A binder to this site on a YegP family protein from Cellulophaga faces a mixed chemical problem. An asparagine-rich helix offers hydrogen bonds, while nearby strands and a long terminal loop mingle oily side chains with charged ones. Covering the oily groups can pay, but burying a polar group without a partner costs energy.

The target sequence: MIKFQIKQGHTYSFKLKSDKGYTLLKSVNFESKEELNQIANNLNNILQERARFERKTNHNGDFTFSLKDENGKILGNSKKYSSEAGMENGIKNLKKTIDFNDYNNTL

The starting antibody Fv: VH: QVQLQQSGAELVKPGASVKISCKASGVIYTNPLMNWVKQRPGKGLEWIGQINTLRGKTNYNGKFKGKATLTADKSSSTAYMQLSSLSSEDSAVYFCARLELYAEGPVLLYWGQGTSVTVSS VL: DIQMTQTTSSLSASLGDRVTISCRASQDISNYLNWYQQKPDGTVKLLIYYASYLESGVPSRFSGSGSGTDYSLTISNLEQEDIATYFCQQVRTLPLTFGGGTKLEIK

Every structure and outcome here comes from computer prediction, with nothing measured. Numbering runs sequentially along each chain, following no antibody scheme. Binder residues are marked heavy or light, and unmarked residues are the target's. Each mutant is made from the parent, the best design so far.

## Mutant 1

Is heavy L99→I/heavy E104→T better than the parent at binding, worse, or the same?

Prediction: Much worse. In the parent's CDR-H3, heavy L99 has no lasting target contact, while heavy E104 forms a salt bridge with K33. Threonine cannot supply that charge, a plausible cost, but the mutant yields no reliable binding arrangement to inspect.

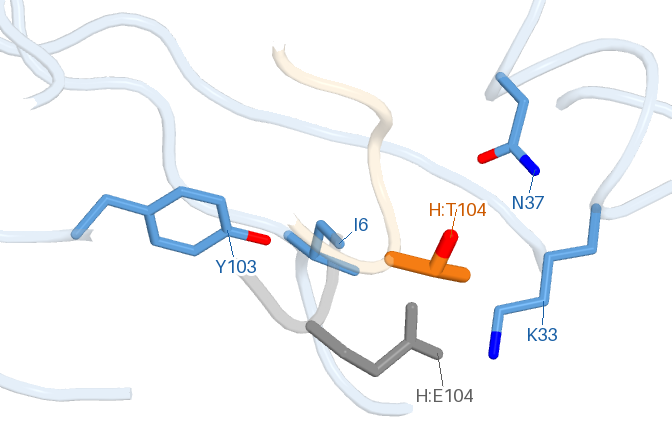
Heavy E104→T near I6, K33, N37 and Y103, with the old side chain gray, the new one orange and target residues blue. Each close-up shows one of several predicted models, with close polar atoms joined by dashes; the discussion ignores those that don't recur across predictions.

## Mutant 2

How does heavy Y29→F/heavy A103→P change binding?

Prediction: It erodes binding. Heavy 29, in CDR-H1, rests against N42 either way. In CDR-H3, proline reaches I6 but lacks a backbone NH, and heavy A103's backbone hydrogen bond to N37 disappears. Heavy E104 also trades close packing with K33 for L107. The lost bond may outweigh the added contact.

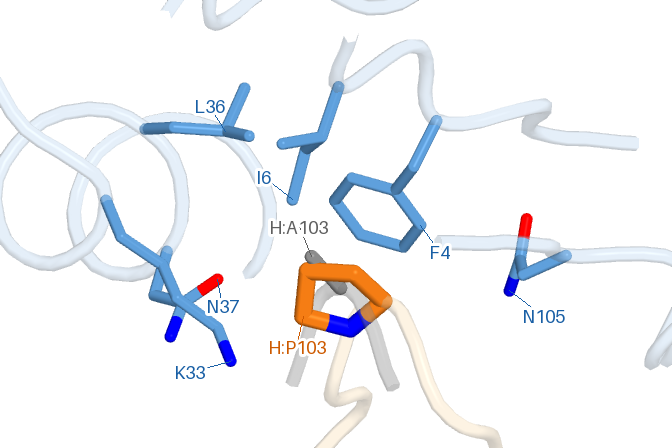
Heavy A103→P among F4, I6, K33, L36 and N37.

## Mutant 3

What's the binding verdict on heavy N59→Y/light V91→Q?

Prediction: Strongly unfavorable. Neither original residue, in CDR-H2 and CDR-L3 respectively, holds a steady contact with the target. The mutant cannot be placed with confidence, and the contacts do not say why.

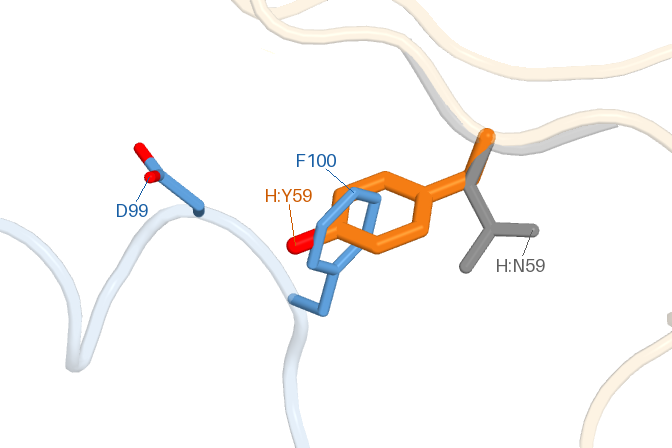
Heavy N59→Y near D99 and F100, overlaid on the parent's pose.

## Mutant 4

Is light Y50→W/light R92→L an upgrade for binding?

Prediction: No, it's a downgrade. The larger ring in CDR-L2 reaches L107, and heavy E100 settles closer against N41, while light 92 in CDR-L3 loses its faint contact with N104. Leucine may suit that polar neighbor poorly, but these small changes explain little.

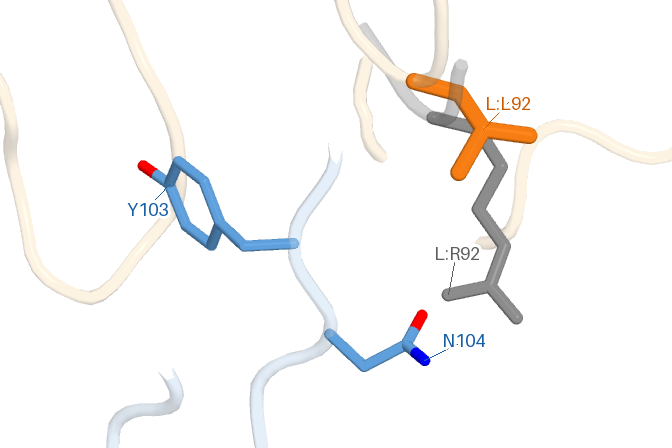
Light R92→L beside Y103 and N104.

## Mutant 5

Does heavy E100→H/light Y53→I bind better, worse, or the same?

Prediction: Better. In CDR-H3, a glutamate hydrogen-bonded to N41 gives way to a histidine lying against it. Light 53, in CDR-L2, gives up a glancing contact with K33, and heavy E104 gains L107. A largely neutral ring may be cheaper to bury than a carboxylate, though either mutation could be responsible. Both carry forward into the new parent.

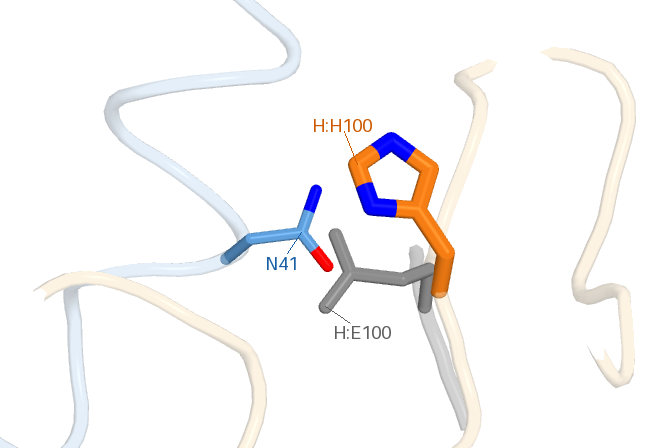
Heavy E100→H beside N41.

## Mutant 6

What does heavy P32→V/light Y32→H do to binding?

Prediction: It erodes binding sharply. Valine keeps proline's contact with N44, but in CDR-L1 the shorter histidine only grazes N105, whose backbone the tyrosine hydrogen-bonds. The binder shifts, gaining contacts with D99, Q48 and N41 but losing the links from heavy N31 to N41, heavy N52 to N44 and heavy L101 to F4. Proline's rigidity and tyrosine's reach may both help seat it.

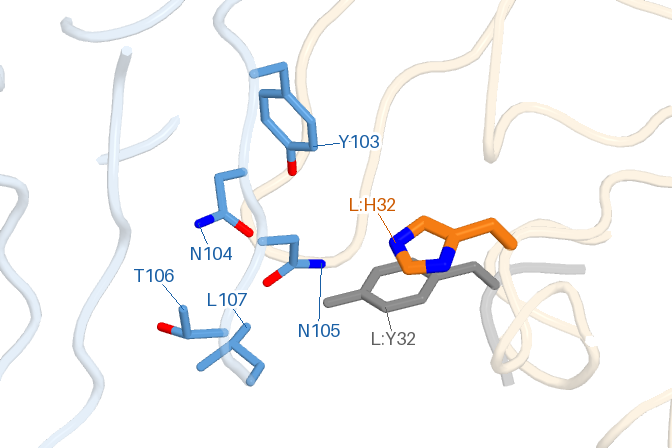
Light Y32→H beside Y103, N104 and N105.

## Mutant 7

What's the verdict on heavy N31→D/light R92→L?

Prediction: Strongly unfavorable for binding. In the parent, heavy N31 of CDR-H1 grips N41 through both backbone and side chain, while light R92 skims Y103 and N104. No dependable complex emerges for the mutant. Aspartate's charge and missing side-chain donor may suit N41 badly, but the leucine could share the blame.

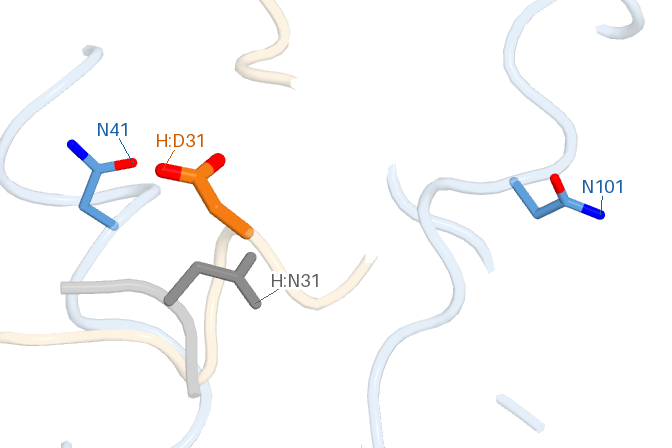
Heavy N31→D near N41 and N101.

## Mutant 8

Is heavy N31→F/heavy L33→N an upgrade for binding?

Prediction: No, it's a steep downgrade. The phenylalanine finds oily company in I2 and I98 but abandons the hydrogen bonds to N41. Heavy 33 swaps a faint contact with D99 for equally faint ones with F100 and Y103. Heavy R55 gains K96 and heavy Y102 gains N37, while heavy N52 loses N44 and heavy K57 loosens from D99. Both replacements of heavy N31 suggest that its amide matters.

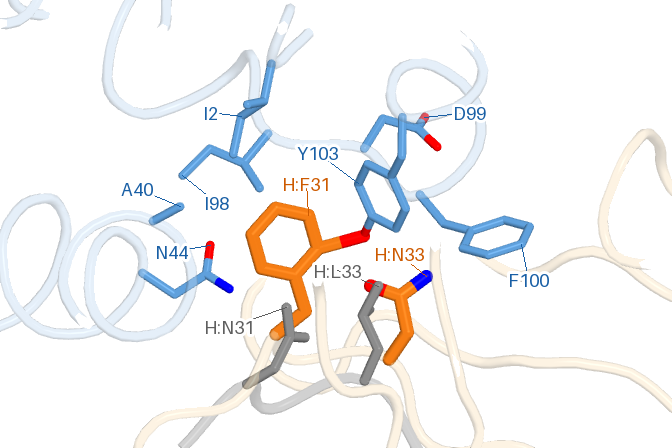
Heavy N31→F/heavy L33→N near I2, I98, D99, F100 and Y103.

## Mutant 9

Is heavy L101→R/heavy E104→L better, worse, or the same for binding?

Prediction: Much worse. In the parent's CDR-H3, heavy L101 nestles against I2 and F4, and heavy E104 pairs with K33. The mutant's position is uncertain, but the likely trouble is a double mismatch: charge brought to an oily patch, and charge taken from a salt bridge.

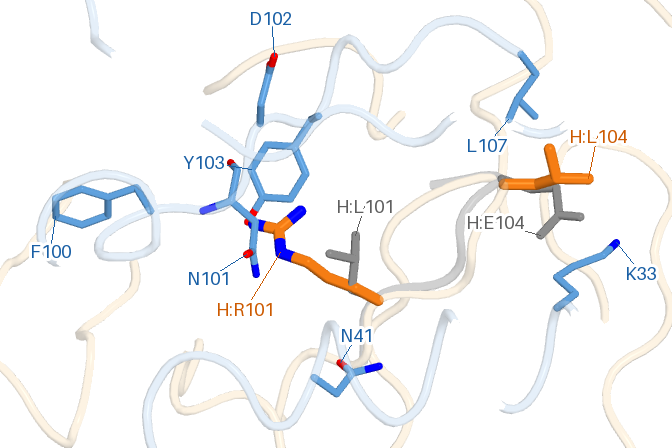
Heavy L101→R/heavy E104→L near K33, N41, F100 and Y103, overlaid on the parent's pose.

## Mutant 10

How does heavy K57→M/heavy A103→F affect binding?

Prediction: It boosts binding. Heavy A103 touches F4 and I6; phenylalanine extends to Q5, Y12, K33, L36 and L107, keeping the backbone bond to N37 and adding one to N105. The ring appears to fill a hollow between strand and helix. In CDR-H2, methionine gives up lysine's salt bridge with D99 but reaches F100, and elsewhere heavy E104 leaves L107. The credit cannot be divided, and both mutations join the parent.

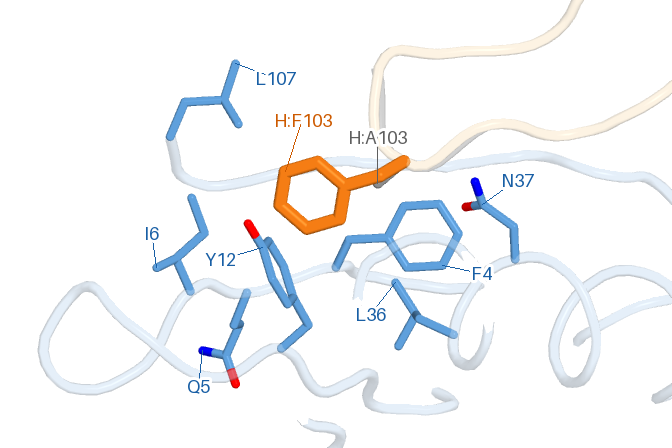
Heavy A103→F among F4, I6, Y12, L36, N37 and L107.

## Mutant 11

What's the binding verdict on heavy M57→K/heavy H100→E?

Prediction: Unfavorable. Glutamate regains its hydrogen bond to N41, but lysine only brushes D99 and N101, losing methionine's contact with F100 without restoring the salt bridge. Heavy L33 also leaves N101. Perhaps these two restored charges cost more to strip of water than they recover.

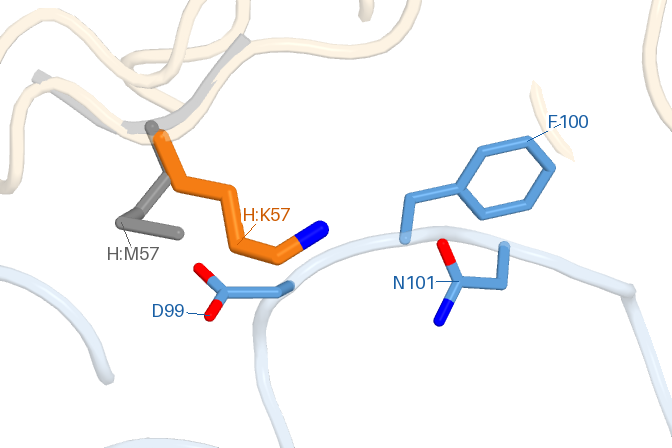
Heavy M57→K beside D99, F100 and N101.

## Mutant 12

Is heavy N59→F/heavy F103→L an upgrade for binding?

Prediction: No, it's a major downgrade. Heavy 59 loses the contact it has by now made with F100, and heavy L33 loses N101. Leucine retains most of the ring's neighbors but drops Q5 and the backbone bond to N105. It may fill the hollow less well, although the other mutant with an aromatic at heavy 59 also fares badly.

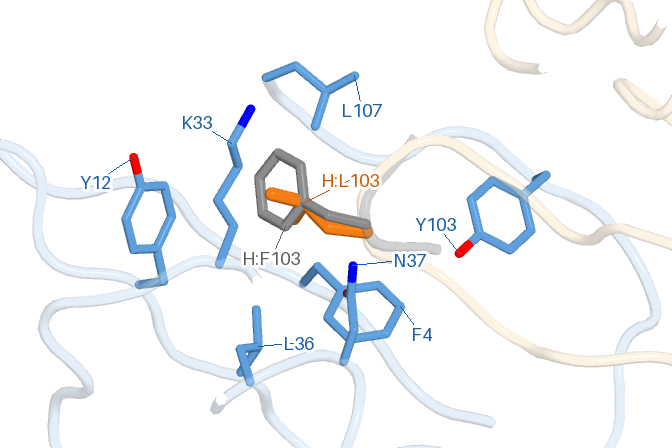
Heavy F103→L among F4, Y12, K33, L36 and L107.

## Mutant 13

Does heavy N52→S/heavy F103→G bind better, worse, or the same?

Prediction: Much worse. Glycine keeps only the backbone bond to N37, emptying the hollow. In CDR-H2, the shorter serine loses asparagine's hydrogen bonds to N44 and the D99 backbone. The binder moves, breaking heavy R55's salt bridge with D99, and fresh CDR-H3 contacts with F100 and Y103 apparently cannot compensate.

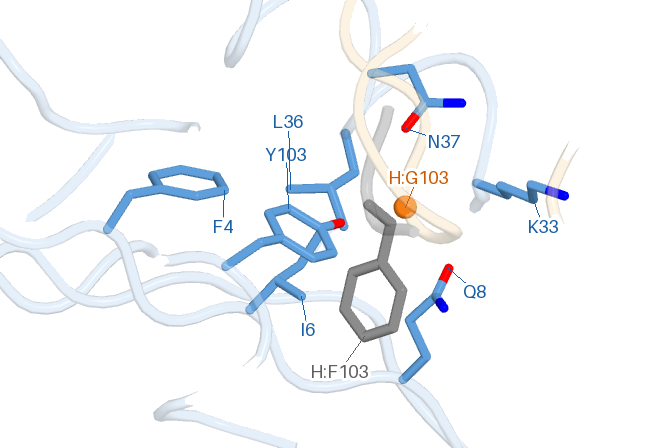
Heavy F103→G near F4, I6, K33, L36 and N37.

## Mutant 14

How does heavy N52→Y/heavy Y102→T change binding?

Prediction: It erodes binding. The new tyrosine leaves N44, leans on T97 and D99, and hydrogen-bonds to D99, N101 and the F100 backbone. Heavy 102 stays marginal with either side chain. Other hydrogen bonds form to Q48 and N41, but heavy F103 loses its bond to N105 and heavy L33 leaves N101. The contacts give no clear reason; more hydrogen bonds need not mean a better fit.

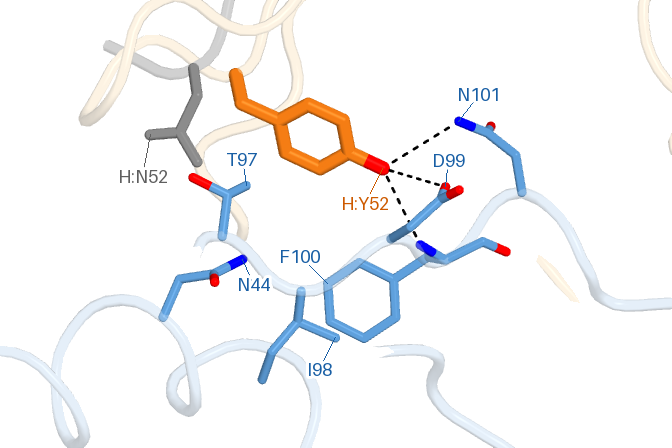
Heavy N52→Y among N44, T97, D99, F100 and N101.

## Mutant 15

What's the verdict on heavy R55→N/heavy L101→F?

Prediction: Favorable, with stronger binding. Phenylalanine keeps leucine's contacts with F4 and Y103 and its backbone bond to N41, while adding L36, A40 and F100. In CDR-H2, asparagine replaces the D99 salt bridge with hydrogen bonds to T97 and the backbones of K95 and K96, at a helix end. The binder resettles: heavy N52 moves from N44 to T97, heavy M57 meets K96, and heavy Y29 and heavy L33 leave N42 and N101. Fuller oily packing and a well-placed amide may both help, and both mutations are kept.

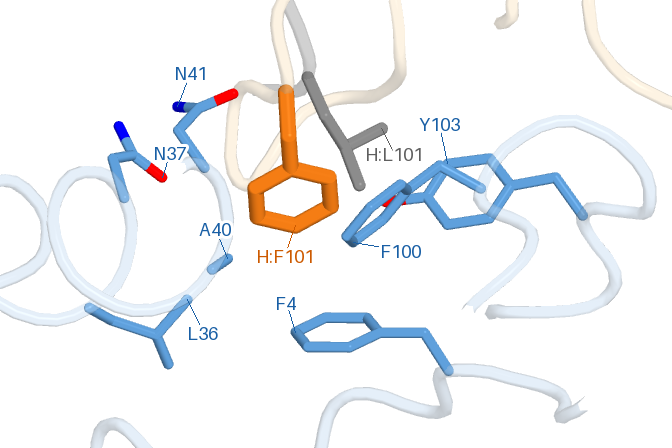
Heavy L101→F among F4, L36, A40, N41, F100 and Y103.

## Mutant 16

Is heavy L54→Q/heavy F101→N an upgrade for binding?

Prediction: No, it's a severe downgrade. In the parent, heavy L54 of CDR-H2 lies along N45 and Q48, and heavy F101 sits in its oily pocket. With amides at both positions, no trustworthy complex forms in the model. As with arginine earlier, a polar group at heavy 101 probably suits the pocket poorly.

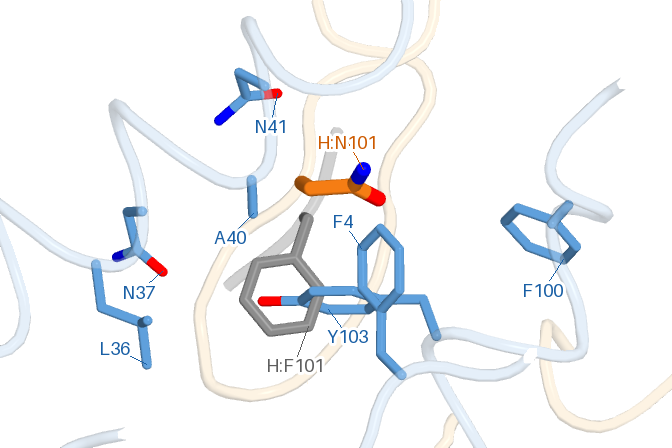
Heavy F101→N near F4, L36, A40, F100 and Y103.

## What the target wants

The best design is mutant 15, which carries heavy R55→N/K57→M/E100→H/L101→F/A103→F and light Y53→I. It is predicted to bind far better than the starting design, with a confidently modelled interface.

Its sequence: VH: QVQLQQSGAELVKPGASVKISCKASGVIYTNPLMNWVKQRPGKGLEWIGQINTLNGMTNYNGKFKGKATLTADKSSSTAYMQLSSLSSEDSAVYFCARLHFYFEGPVLLYWGQGTSVTVSS VL: DIQMTQTTSSLSASLGDRVTISCRASQDISNYLNWYQQKPDGTVKLLIYYASILESGVPSRFSGSGSGTDYSLTISNLEQEDIATYFCQQVRTLPLTFGGGTKLEIK

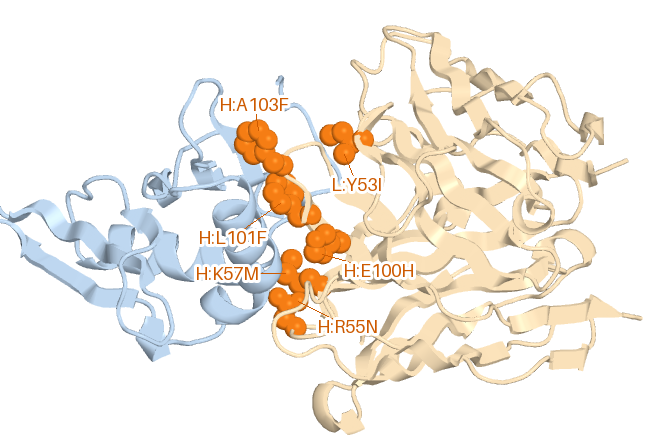
The final complex, with the target pale blue, the binder pale orange and side chains that differ from the start shown as orange spheres.

The predictions favor aromatic rings at heavy 101, facing F4, L36, A40, F100 and Y103, and at heavy 103, facing I6, Y12, L36 and L107, with their backbones hydrogen-bonded to N41 and N37. Around this core they favor largely neutral partners: asparagine at heavy 31 and histidine at heavy 100 for N41, asparagines at heavy 52 and heavy 55 near T97, and methionine at heavy 57. The acid at heavy 104 stays paired with K33, and tyrosine at light 32 reaches the N105 backbone.

They disfavor polar groups at heavy 101, proline or glycine at heavy 103, aromatics at heavy 59, and loss of the heavy N31 amide or heavy E104 charge. Because every mutant changes a pair of residues, each of these preferences remains an inference.